# Reshaping an antibody Fv against a bacterial antitoxin

What is the target? It is an antitoxin from Bacteria, the kind of protein that typically neutralizes a partner toxin; the sequence may be one domain of it. The binder is an antibody Fv with a heavy chain (HC) and a light chain (LC). Structures and outcomes alike are computed by a model, never measured in a laboratory.

Target sequence: MALSDKEFNDIIEKFSKLCRKSFSETLRDLCSEAGIEFKLILSGPEKKEILKVLLKKDEFSDLLEDDTKKKIMEWLESKRGGRKKRESD

Starting binder, HC and LC: VH: EVQLVESGGGLVQPGGSLRLSCAASGFDVDDFNIHWVRQAPGKGLEWVASISDGGGSTSYADSVKGRFTISADTSKNTAYLQMNSLRAEDTAVYYCARGPTIYTDDGSYGYLMEYWGQGTLVTVSS VL: DIQMTQSPSSLSASVGDRVTITCRASQSISDFLAWYQQKPGKAPKLLIYSADKLESGVPSRFSGSRSGTDFTLTISSLQPEDFATYYCQQHTSSPPYTFGQGTKVEIK

A model of the two together, with the target as the first chain:
Amino acid sequence: MALSDKEFNDIIEKFSKLCRKSFSETLRDLCSEAGIEFKLILSGPEKKEILKVLLKKDEFSDLLEDDTKKKIMEWLESKRGGRKKRESD
Amino acid sequence: EVQLVESGGGLVQPGGSLRLSCAASGFDVDDFNIHWVRQAPGKGLEWVASISDGGGSTSYADSVKGRFTISADTSKNTAYLQMNSLRAEDTAVYYCARGPTIYTDDGSYGYLMEYWGQGTLVTVSS
Amino acid sequence: DIQMTQSPSSLSASVGDRVTITCRASQSISDFLAWYQQKPGKAPKLLIYSADKLESGVPSRFSGSRSGTDFTLTISSLQPEDFATYYCQQHTSSPPYTFGQGTKVEIK
């Protein structure tokens, strides 16, 4: 059960306002902290890595509603069907 | 390599049901947005349904709301389109496509359909 | 719902010609406009996204532009493999993710 793109966008925007940065500047910094390449074209794995970084920021994570925080944690902990091959990429 | 293979098309009578499959390889189906787009014979492309990465949201064209259901099964790495109460106007080649979400500086976002399957034909006829 | 009006419905051109196809959105879609190429019996292939960004592996003779709600696909020098049907699509977050009706580019 993942965040919708609206929910993800709202979280990034909320953090960007706290930091007084643009949406893209905020994503750039979060990608850097997550150790992933900066880009504005995101899939599920990149969104998850960005959210992991955000949840470690106590000042911001304390501002998240409990339901939102619970949903993020459930998404980050969700399991995949096994056997995917990264090498085939 | 990234690959999407549709199956489950065929001939069905009006009022019938079919389930289309979109088998993914080279990526986890849960990691990307999945879309169904159809094309009636000799006609243009029509978006049908989408499921966002991780199943965070679903959306449907008005013409199929209440009749079609999009889903994904991560254990089978496959997306599905359950089609109920089929009508003649549902006759089409059905494509599945995957893509990421694109964001802009102002917080707007959109969806790309980067990779497409080969399509599967659904014919609804008496 | 956002309507996508594409013109012309078809055109005939020779190899080497400059070809221009237009698409108008019924309301603002910002830059969220994609262009697809489709050949008979094949799936669509993404060419352009975000109005003017070229998808990886697409030849540089393809380009896109925007003026307000008017969008243009240009093929600078038409090649034999470019004879196909082209579709625009709004790709905002607001469904339906509507396609234009298509433009068939035929050999003269």

Where does the binder sit? Residues are counted sequentially along each chain. The starting model covers a target patch built from helix residues such as Asp5, Phe8, Phe23 and Lys47, and a loop running through Leu40, Ile41, Leu42 and Ser43. The patch mixes greasy side chains with charged ones. HC supplies nearly all the contacts, mostly through CDR-H3, while LC Tyr49 rests against target Ile41.

Each round tests one or more mutations against the baseline, meaning the best design so far. A design that outperforms becomes the new baseline; otherwise the baseline stays.

## 1. HC Y111I

What happens when the aromatic, hydroxyl-bearing Tyr111 in CDR-H3 becomes the aliphatic Ile?

Result: Y111I underperforms in silico, and the baseline keeps Tyr111. In the baseline, HC Tyr111 hydrogen-bonds to target Asp5 and lies against it. The model finds no reliable placement for Ile111. A likely reason is that isoleucine has no polar side-chain group with which to replace the bond to the acid.

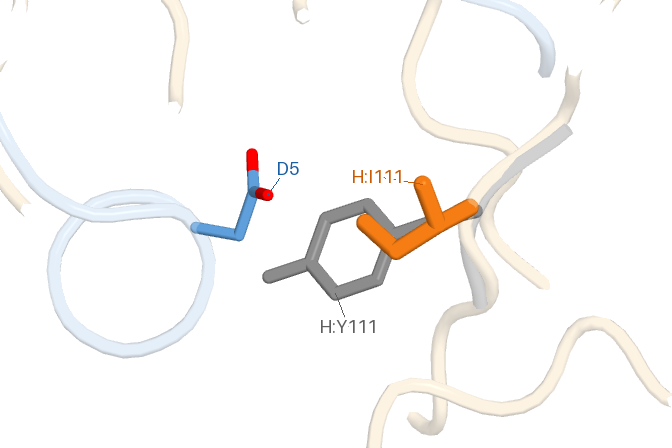
Close-up of HC Y111I, with the old side chain in gray, the new one in orange and target Asp5 in blue. Each close-up shows one of several predicted models, with close polar atoms joined by dashes; the text counts only contacts that most of the models share.

## 2. HC D30Y/Y109H

How does the design respond when Asp30 in CDR-H1 becomes Tyr while Tyr109 in CDR-H3 becomes His?

Result: The pair underperforms by a wide margin in silico, so neither mutation is kept. HC Asp30 has only a marginal contact with target Arg80. HC Tyr109 does more: it covers target Asp5, Lys6 and Asn9, and its side chain hydrogen-bonds to the backbone of Lys6. Neither replacement is placed with confidence. Losing the broad tyrosine surface may matter, but the pair cannot separate the two effects.

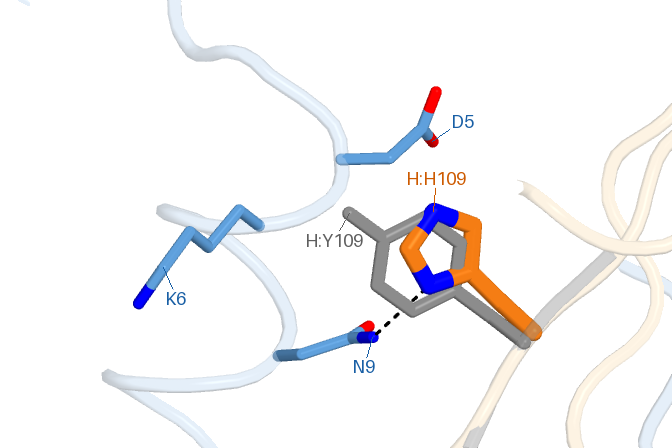
Close-up of HC Y109H, with target Asp5, Lys6 and Asn9 drawn.

## 3. HC F32D/I102S

Can two greasy side chains, Phe32 in CDR-H1 and Ile102 in CDR-H3, give way to the acidic Asp and the small, polar Ser?

Result: The double mutant outperforms the baseline in silico, and both mutations are carried forward. HC Phe32 had been resting on target Ser43; Asp32 instead hydrogen-bonds to the backbone of target Gly44. HC Ile102 had covered target Ile41, whereas Ser102 has only slight contact with Leu40 and Ile41.

The pose also shifts. HC Asp31 gains a salt bridge with target Lys48 and HC Tyr103 reaches Leu27, while Tyr103 loses its hydrogen bond to Asp5 and HC Asp53 lets go of Gly44. The new charge pairing may help, though the share owed to each mutation is unknown.

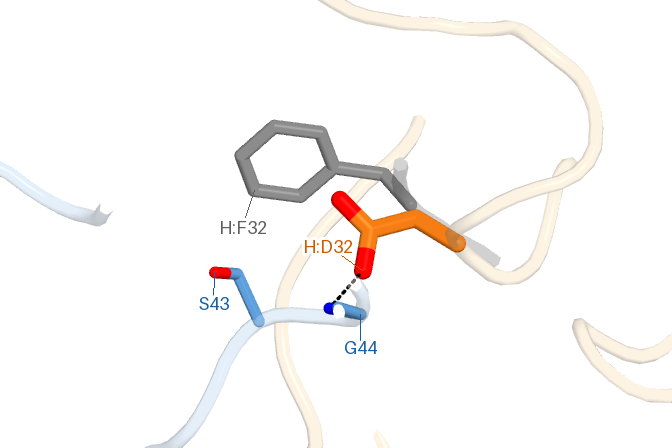
Close-up of HC F32D, with target Ser43 and Gly44 drawn.

## 4. HC D30E/E114Q

What does a longer acid at position 30 in CDR-H1 do, combined with a neutral Gln in place of Glu114 in CDR-H3?

Result: This pair outperforms the baseline in silico, and both mutations join it. The direct contacts hardly explain why. HC residue 30 stays at the fringe of target Ala2 before and after, and HC Gln114 gains only a faint contact with Ile41 where Glu114 had none. Elsewhere, HC Asp31 settles against target Gly44 and HC Tyr103 against Phe8, while HC Pro100 loses its packing on Ile41.

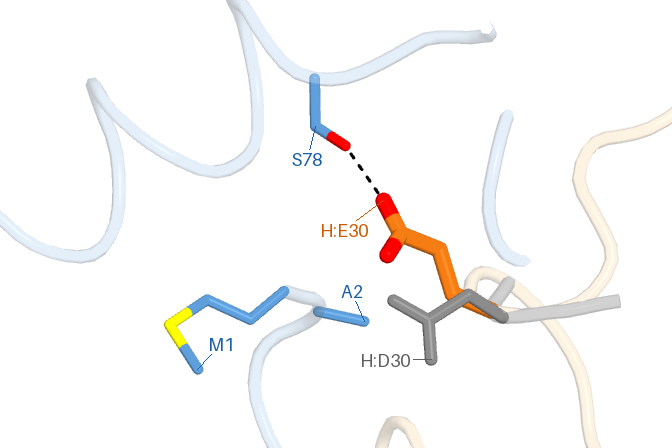
Close-up of HC D30E, with target Met1, Ala2 and Ser78 drawn.

## 5. HC D105H/Y109N

Does CDR-H3 tolerate His in place of Asp105 together with Asn in place of Tyr109?

Result: It underperforms by a wide margin in silico, and the baseline is unchanged. HC Asp105 holds target Ser24 through its side chain, through a backbone-to-backbone hydrogen bond and through packing; His105 keeps only a loose contact there. HC Tyr109 covers target Asp5 and Asn9, which Asn109 merely grazes. The smaller asparagine probably fills less of that surface, but both losses arrive together. A regained contact between HC Pro100 and target Ile41 does not rescue the prediction.

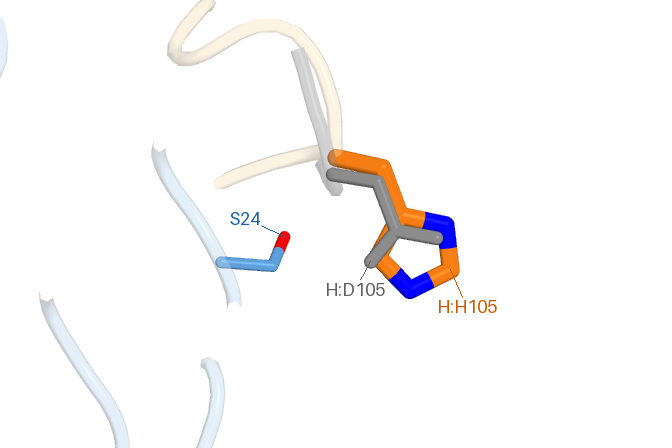
Close-up of HC D105H, with target Ser24 drawn.

## 6. HC G54N/T101S

What if Gly54 in CDR-H2 gains an Asn side chain while Thr101 in CDR-H3 is trimmed to Ser?

Result: The pair underperforms by a wide margin in silico and is dropped. HC Asn54 makes a new contact with target Met1. HC Ser101 keeps the hydrogen bonds to target Asp5 and Lys47 and the backbone pairing with Leu42, but loses the packing on Asp5, plausibly because serine lacks threonine's methyl group. HC Tyr111 also loses its bond to Asp5, and HC Tyr103 its contact with Leu27. The two mutations remain entangled.

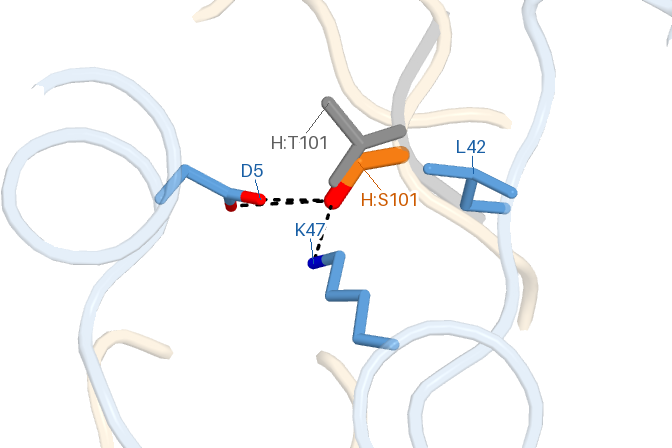
Close-up of HC T101S, with target Asp5, Leu42 and Lys47 drawn.

## 7. HC D31P/T101P

Can proline stand in for both Asp31 in CDR-H1 and Thr101 in CDR-H3?

Result: The double proline mutant underperforms by a wide margin in silico, and the baseline keeps both original residues. HC Asp31 forms a salt bridge with target Lys48, hydrogen-bonds to Trp75 and lies against Gly44. HC Thr101 bonds to target Asp5 and Lys47 and pairs with the backbone of Leu42. Neither proline is placed reliably. Proline offers neither the charge nor the hydroxyl of the residues it replaces, which fits the result without dividing the blame.

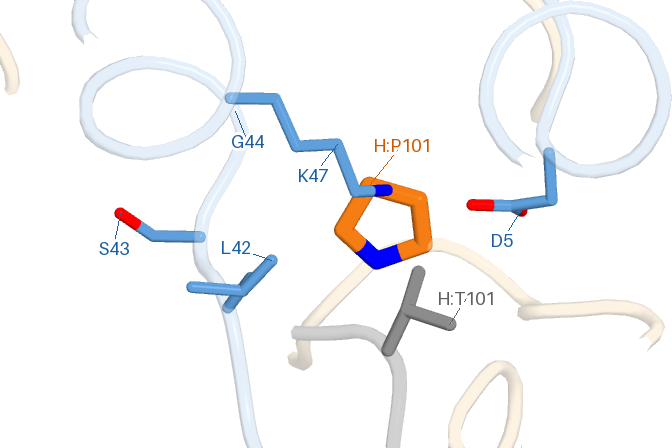
HC T101P laid onto the earlier design's pose, with target Asp5, Leu42, Ser43, Gly44 and Lys47 drawn.

## 8. HC P100L

What does a flexible, greasy Leu do in place of Pro100 in CDR-H3?

Result: P100L outperforms the baseline in silico and is carried forward. HC Pro100 had only peripheral contact with target Leu42 and Ser43, while Leu100 lies firmly against both. HC Tyr103 also gains target Phe38 but gives up Phe8, and HC Asp31 loses its packing on Gly44. The likely benefit is greasy contact with Leu42, and since this mutation is tested alone, the predicted gain belongs to it.

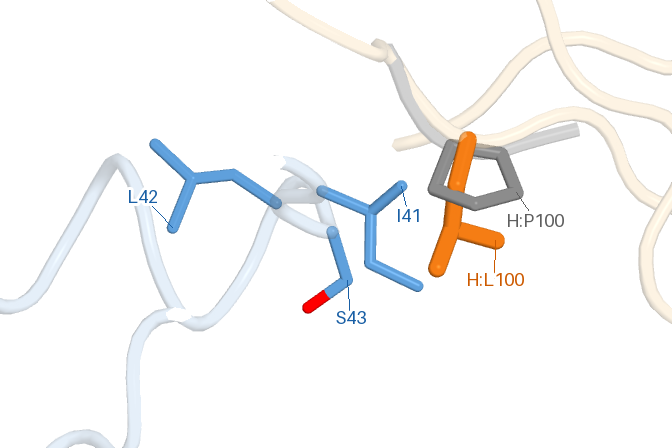
Close-up of HC P100L, with target Ile41, Leu42 and Ser43 drawn.

## 9. HC D31N/Y103F

How much depends on the charge of Asp31 in CDR-H1 and the hydroxyl of Tyr103 in CDR-H3, if Asn and Phe replace them?

Result: The pair underperforms by a wide margin in silico, leaving the baseline as it was. HC Asn31 keeps the hydrogen bond to target Trp75 but loses the salt bridge with Lys48, as expected for a neutral side chain. HC Phe103 still covers target Phe23, Leu27 and Leu42 and keeps its backbone bond to Leu40; it gains Phe8 and Leu40 but loses Phe38. The lost charge pairing is a plausible contributor, not an isolated cause.

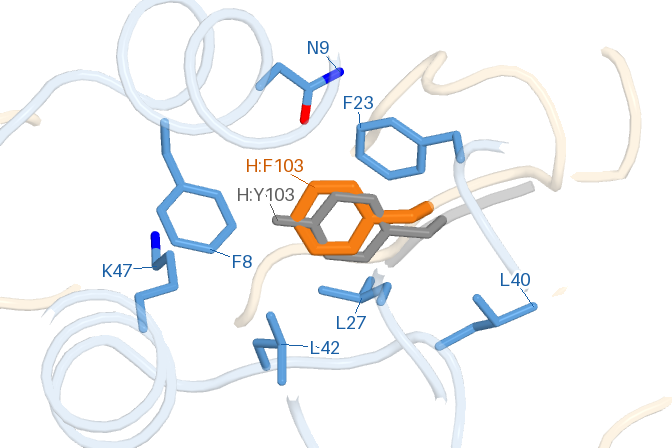
Close-up of HC Y103F, with target Phe8, Asn9, Phe23, Leu27, Leu40, Leu42 and Lys47 drawn.

## 10. HC D53Q with LC S56E

What follows from making Asp53 in CDR-H2 a neutral Gln, while Ser56 in CDR-L2 becomes an acidic Glu?

Result: The pair performs on a par with the baseline in silico, so it is not adopted. HC Asp53 rests on target Ser4 with its charge uncomfortably near Asp5. HC Gln53 instead touches Ala2 and hydrogen-bonds to Lys47 and to the backbone of Leu3. LC Glu56 forms a salt bridge with target Lys39. HC Asp32 loses its packing on Ser43, but the contacts do not show why these apparent gains bring no advantage.

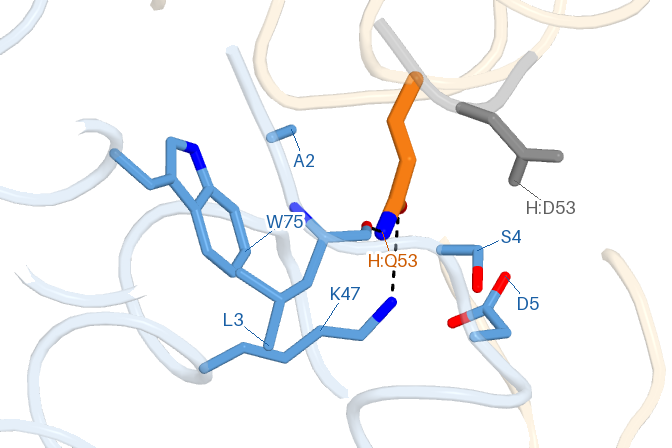
Close-up of HC D53Q, with target Ala2, Leu3, Ser4, Asp5, Lys47 and Trp75 drawn.

## 11. HC G54K/Y109V

Does a long, basic Lys at position 54 in CDR-H2 work alongside a compact Val at position 109 in CDR-H3?

Result: The combination underperforms in silico, and neither mutation stays. HC Lys54 gains contact with target Met1. HC Val109 still meets target Asp5 but no longer covers Asn9, probably because valine is smaller than tyrosine. HC Tyr103 also loses Phe38, and HC Thr101 trades its packing on Asp5 for Lys47. The cost cannot be assigned to one mutation.

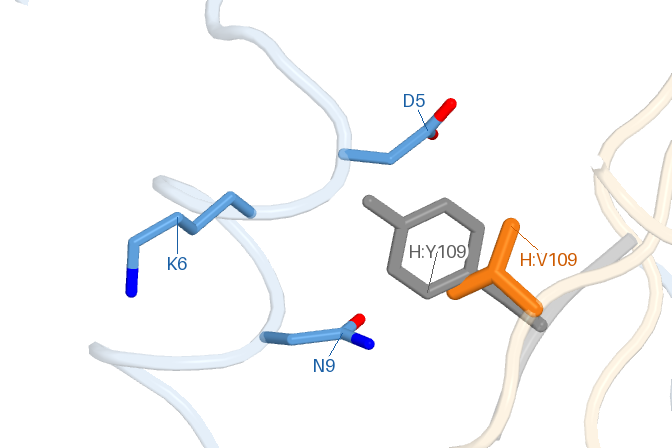
Close-up of HC Y109V, with target Asp5, Lys6 and Asn9 drawn.

## 12. HC F27L/Y109F

If Phe27 in CDR-H1 becomes Leu and Tyr109 in CDR-H3 loses only its hydroxyl by becoming Phe, what changes?

Result: The pair underperforms in silico, and the baseline holds. Local contacts do not explain it: HC residue 27 has no steady target contact either way, and HC Phe109 covers target Asp5 and Asn9 just as Tyr109 did. Elsewhere, HC Asp105 loses its side-chain hydrogen bond to target Ser24 and HC Asp32 its packing on Ser43, while HC Asp31 gains Gly44.

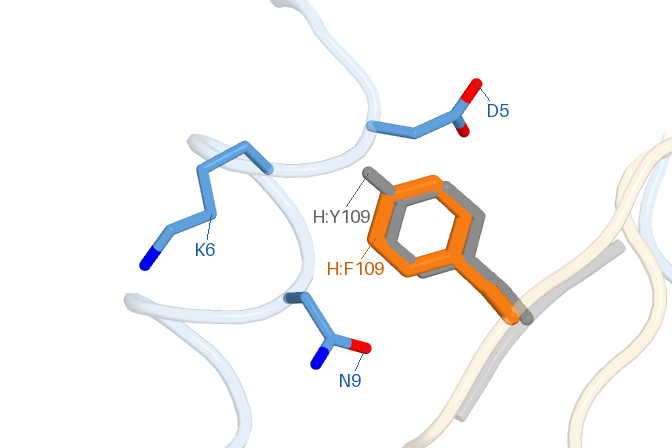
Close-up of HC Y109F, with target Asp5, Lys6 and Asn9 drawn.

## 13. HC R98K/S102Y

What if CDR-H3 carries Lys instead of Arg98 and a large, aromatic Tyr instead of Ser102?

Result: The pair underperforms by a wide margin in silico and is discarded. HC Arg98 sits loosely near target Ser43 and Pro45; Lys98 has no steady contact. HC Tyr102 does cover target Leu40 and Ile41, yet HC Tyr103 loses Leu27 and Phe38 while picking up Phe8 and Lys47. The added bulk may disturb its neighbor, so extra contact at one position need not improve the whole.

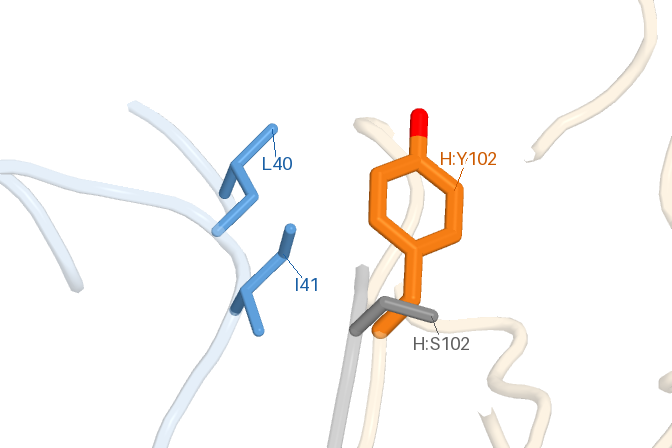
Close-up of HC S102Y, with target Leu40 and Ile41 drawn.

## 14. HC R98H/T101S

How does CDR-H3 fare with His at position 98 and Ser at position 101?

Result: This version underperforms in silico, and the baseline keeps Arg98 and Thr101. HC His98 loses the loose contact with target Ser43 and Pro45. HC Ser101 retains its hydrogen bonds to Asp5, Lys47 and the backbone of Leu42 but not the packing on Asp5, consistent with its missing methyl group. HC Asp105 gains a salt bridge with target Arg28 but loses its backbone pairing with Ser24.

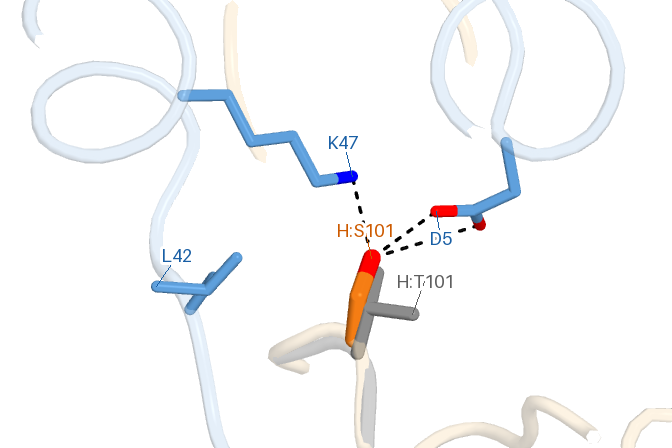
Close-up of HC T101S beside target Asp5, Leu42 and Lys47.

## 15. HC D31Y/Y109K

Can an aromatic Tyr replace Asp31 in CDR-H1 while a basic Lys replaces Tyr109 in CDR-H3?

Result: The pair underperforms by a wide margin in silico, so both mutations are rejected. HC Asp31 has its salt bridge with target Lys48 and hydrogen bond to Trp75; HC Tyr109 covers Asp5 and Asn9. The model places neither new side chain reliably. Tyrosine brings no negative charge to answer Lys48, one possible part of the cost.

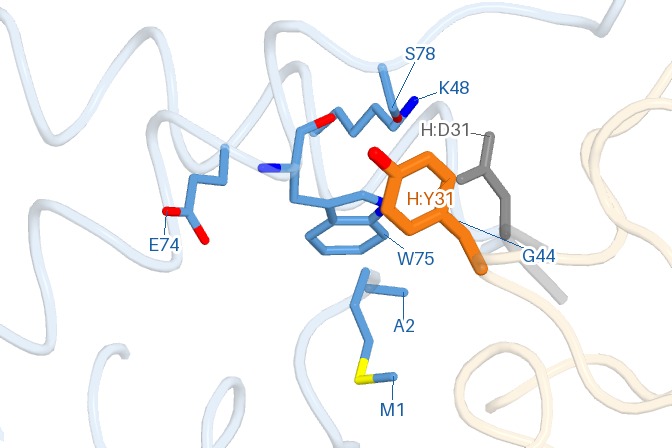
HC D31Y laid onto the earlier design's pose, with target Met1, Ala2, Gly44, Lys48, Glu74, Trp75 and Ser78 drawn.

## 16. HC D53K

What does reversing the charge at position 53 in CDR-H2, from Asp to Lys, achieve?

Result: D53K performs about as well as the baseline in silico, and Asp53 stays. HC Asp53 touches target Ser4 and sits near the like-charged Asp5. HC Lys53 forms a salt bridge with Asp5 and touches Ala2, but now lies close to the like-charged Lys47. Attraction to one neighbor and repulsion from the other may roughly cancel.

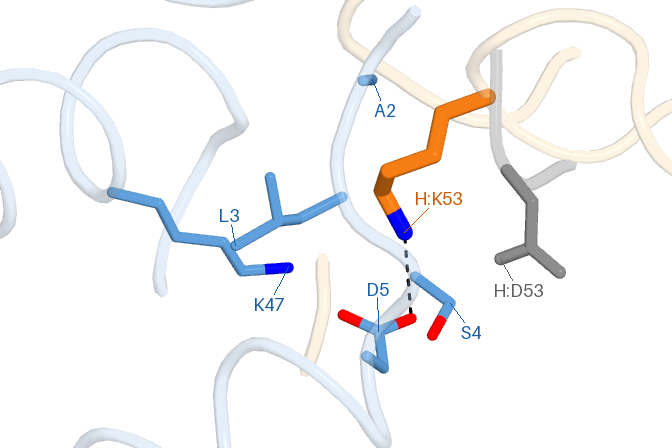
Close-up of HC D53K, with target Ala2, Leu3, Ser4, Asp5 and Lys47 drawn.

## 17. HC D28T/D31E

In CDR-H1, what happens if Asp28 becomes the neutral Thr and Asp31 becomes the longer acid Glu?

Result: The pair underperforms in silico, and the baseline retains both aspartates. HC Asp28 forms a salt bridge with target Arg80, while Thr28, lacking charge, has no steady contact. HC Glu31 keeps the salt bridge with Lys48 and adds packing on Pro45 and Lys48, but loses the hydrogen bond to Trp75. The absent Arg80 pairing is a reasonable suspect, though not a proven one.

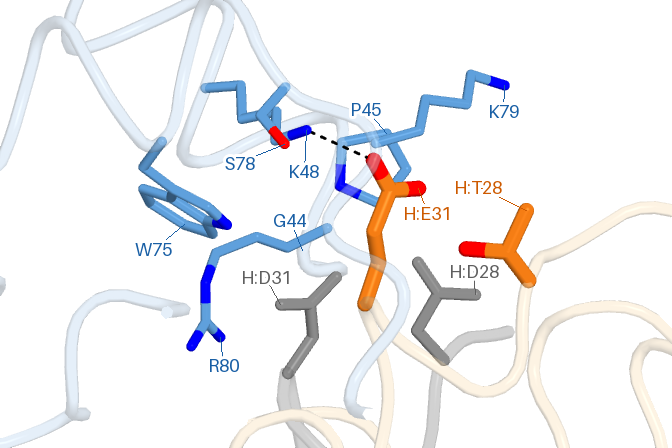
Close-up of HC D31E and D28T, with target Gly44, Pro45, Lys48, Trp75, Ser78, Lys79 and Arg80 drawn.

## 18. HC G54W/T101H

Can CDR-H2 carry a large Trp at position 54 while CDR-H3 takes His at position 101?

Result: The pair underperforms by a wide margin in silico and is not adopted. HC Trp54 covers target Ala2, Ser78 and Lys79. HC His101 keeps its bonds to Asp5 and the backbone of Leu42 but loses the one to Lys47 and the packing on Asp5. The pose shifts, moving HC Asp28 from Arg80 to Lys79 and costing HC Asp31 its bond to Trp75. Tryptophan's bulk may drive that shift, but the pairing leaves this open.

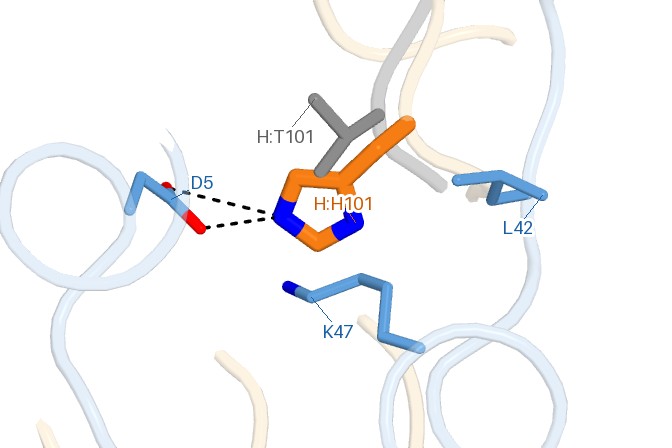
Close-up of HC T101H, with target Asp5, Leu42 and Lys47 drawn.

## Which design leads overall?

The best design is the baseline set in round 8, carrying HC D30E, F32D, P100L, I102S and E114Q, with LC unchanged. It outperforms the starting design by a wide margin in silico, and its interface is modelled with confidence.

Final binder, HC and LC: VH: EVQLVESGGGLVQPGGSLRLSCAASGFDVEDDNIHWVRQAPGKGLEWVASISDGGGSTSYADSVKGRFTISADTSKNTAYLQMNSLRAEDTAVYYCARGLTSYTDDGSYGYLMQYWGQGTLVTVSS VL: DIQMTQSPSSLSASVGDRVTITCRASQSISDFLAWYQQKPGKAPKLLIYSADKLESGVPSRFSGSRSGTDFTLTISSLQPEDFATYYCQQHTSSPPYTFGQGTKVEIK

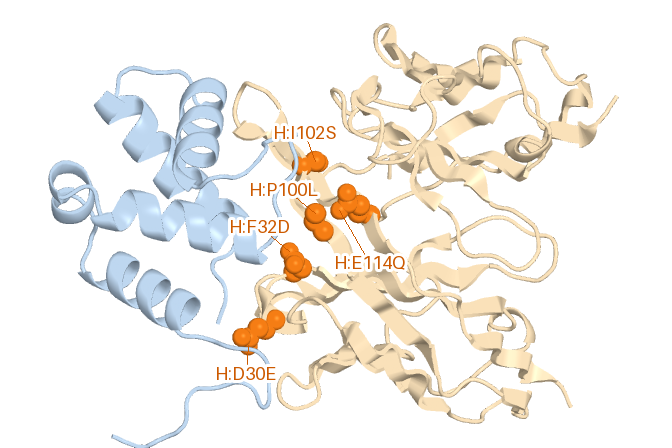
The whole final complex, with the target in pale blue, the binder in pale orange and the side chains that differ from the start as orange spheres.

## What does this target want from a binder?

The predictions favor acids in CDR-H1 facing the target's basic residues. HC Asp31 meets Lys48 and Trp75, and every replacement tried there underperforms, though always with a partner mutation. HC Asp28 meets Arg80, and HC Asp32 suits the Gly44 backbone.

In CDR-H3, they favor a greasy Leu100 against target Leu42, the one gain isolated to a single mutation. Thr101, with its hydroxyl and methyl, serves Asp5 and Lys47 better than the Ser, Pro or His versions, all tested in pairs. Tyr103 fills the greasy pocket around target Phe23, Leu27, Phe38 and Leu42. Asp105 suits Ser24, Tyr109 covers Asp5 and Asn9, and Tyr111 bonds to Asp5; only the Tyr111 loss is tested alone.

What is best avoided? The predictions disfavor giving up the acid at position 31, shrinking or charging position 109, and placing proline at position 101. Side chains added at Gly54 gain contacts but never a better outcome, again always in company. Position 53 is more forgiving: Asp, Gln and Lys perform alike, the Gln version alongside an LC mutation. The broader lesson is to judge the whole modelled interface, because a new contact can arrive with losses elsewhere.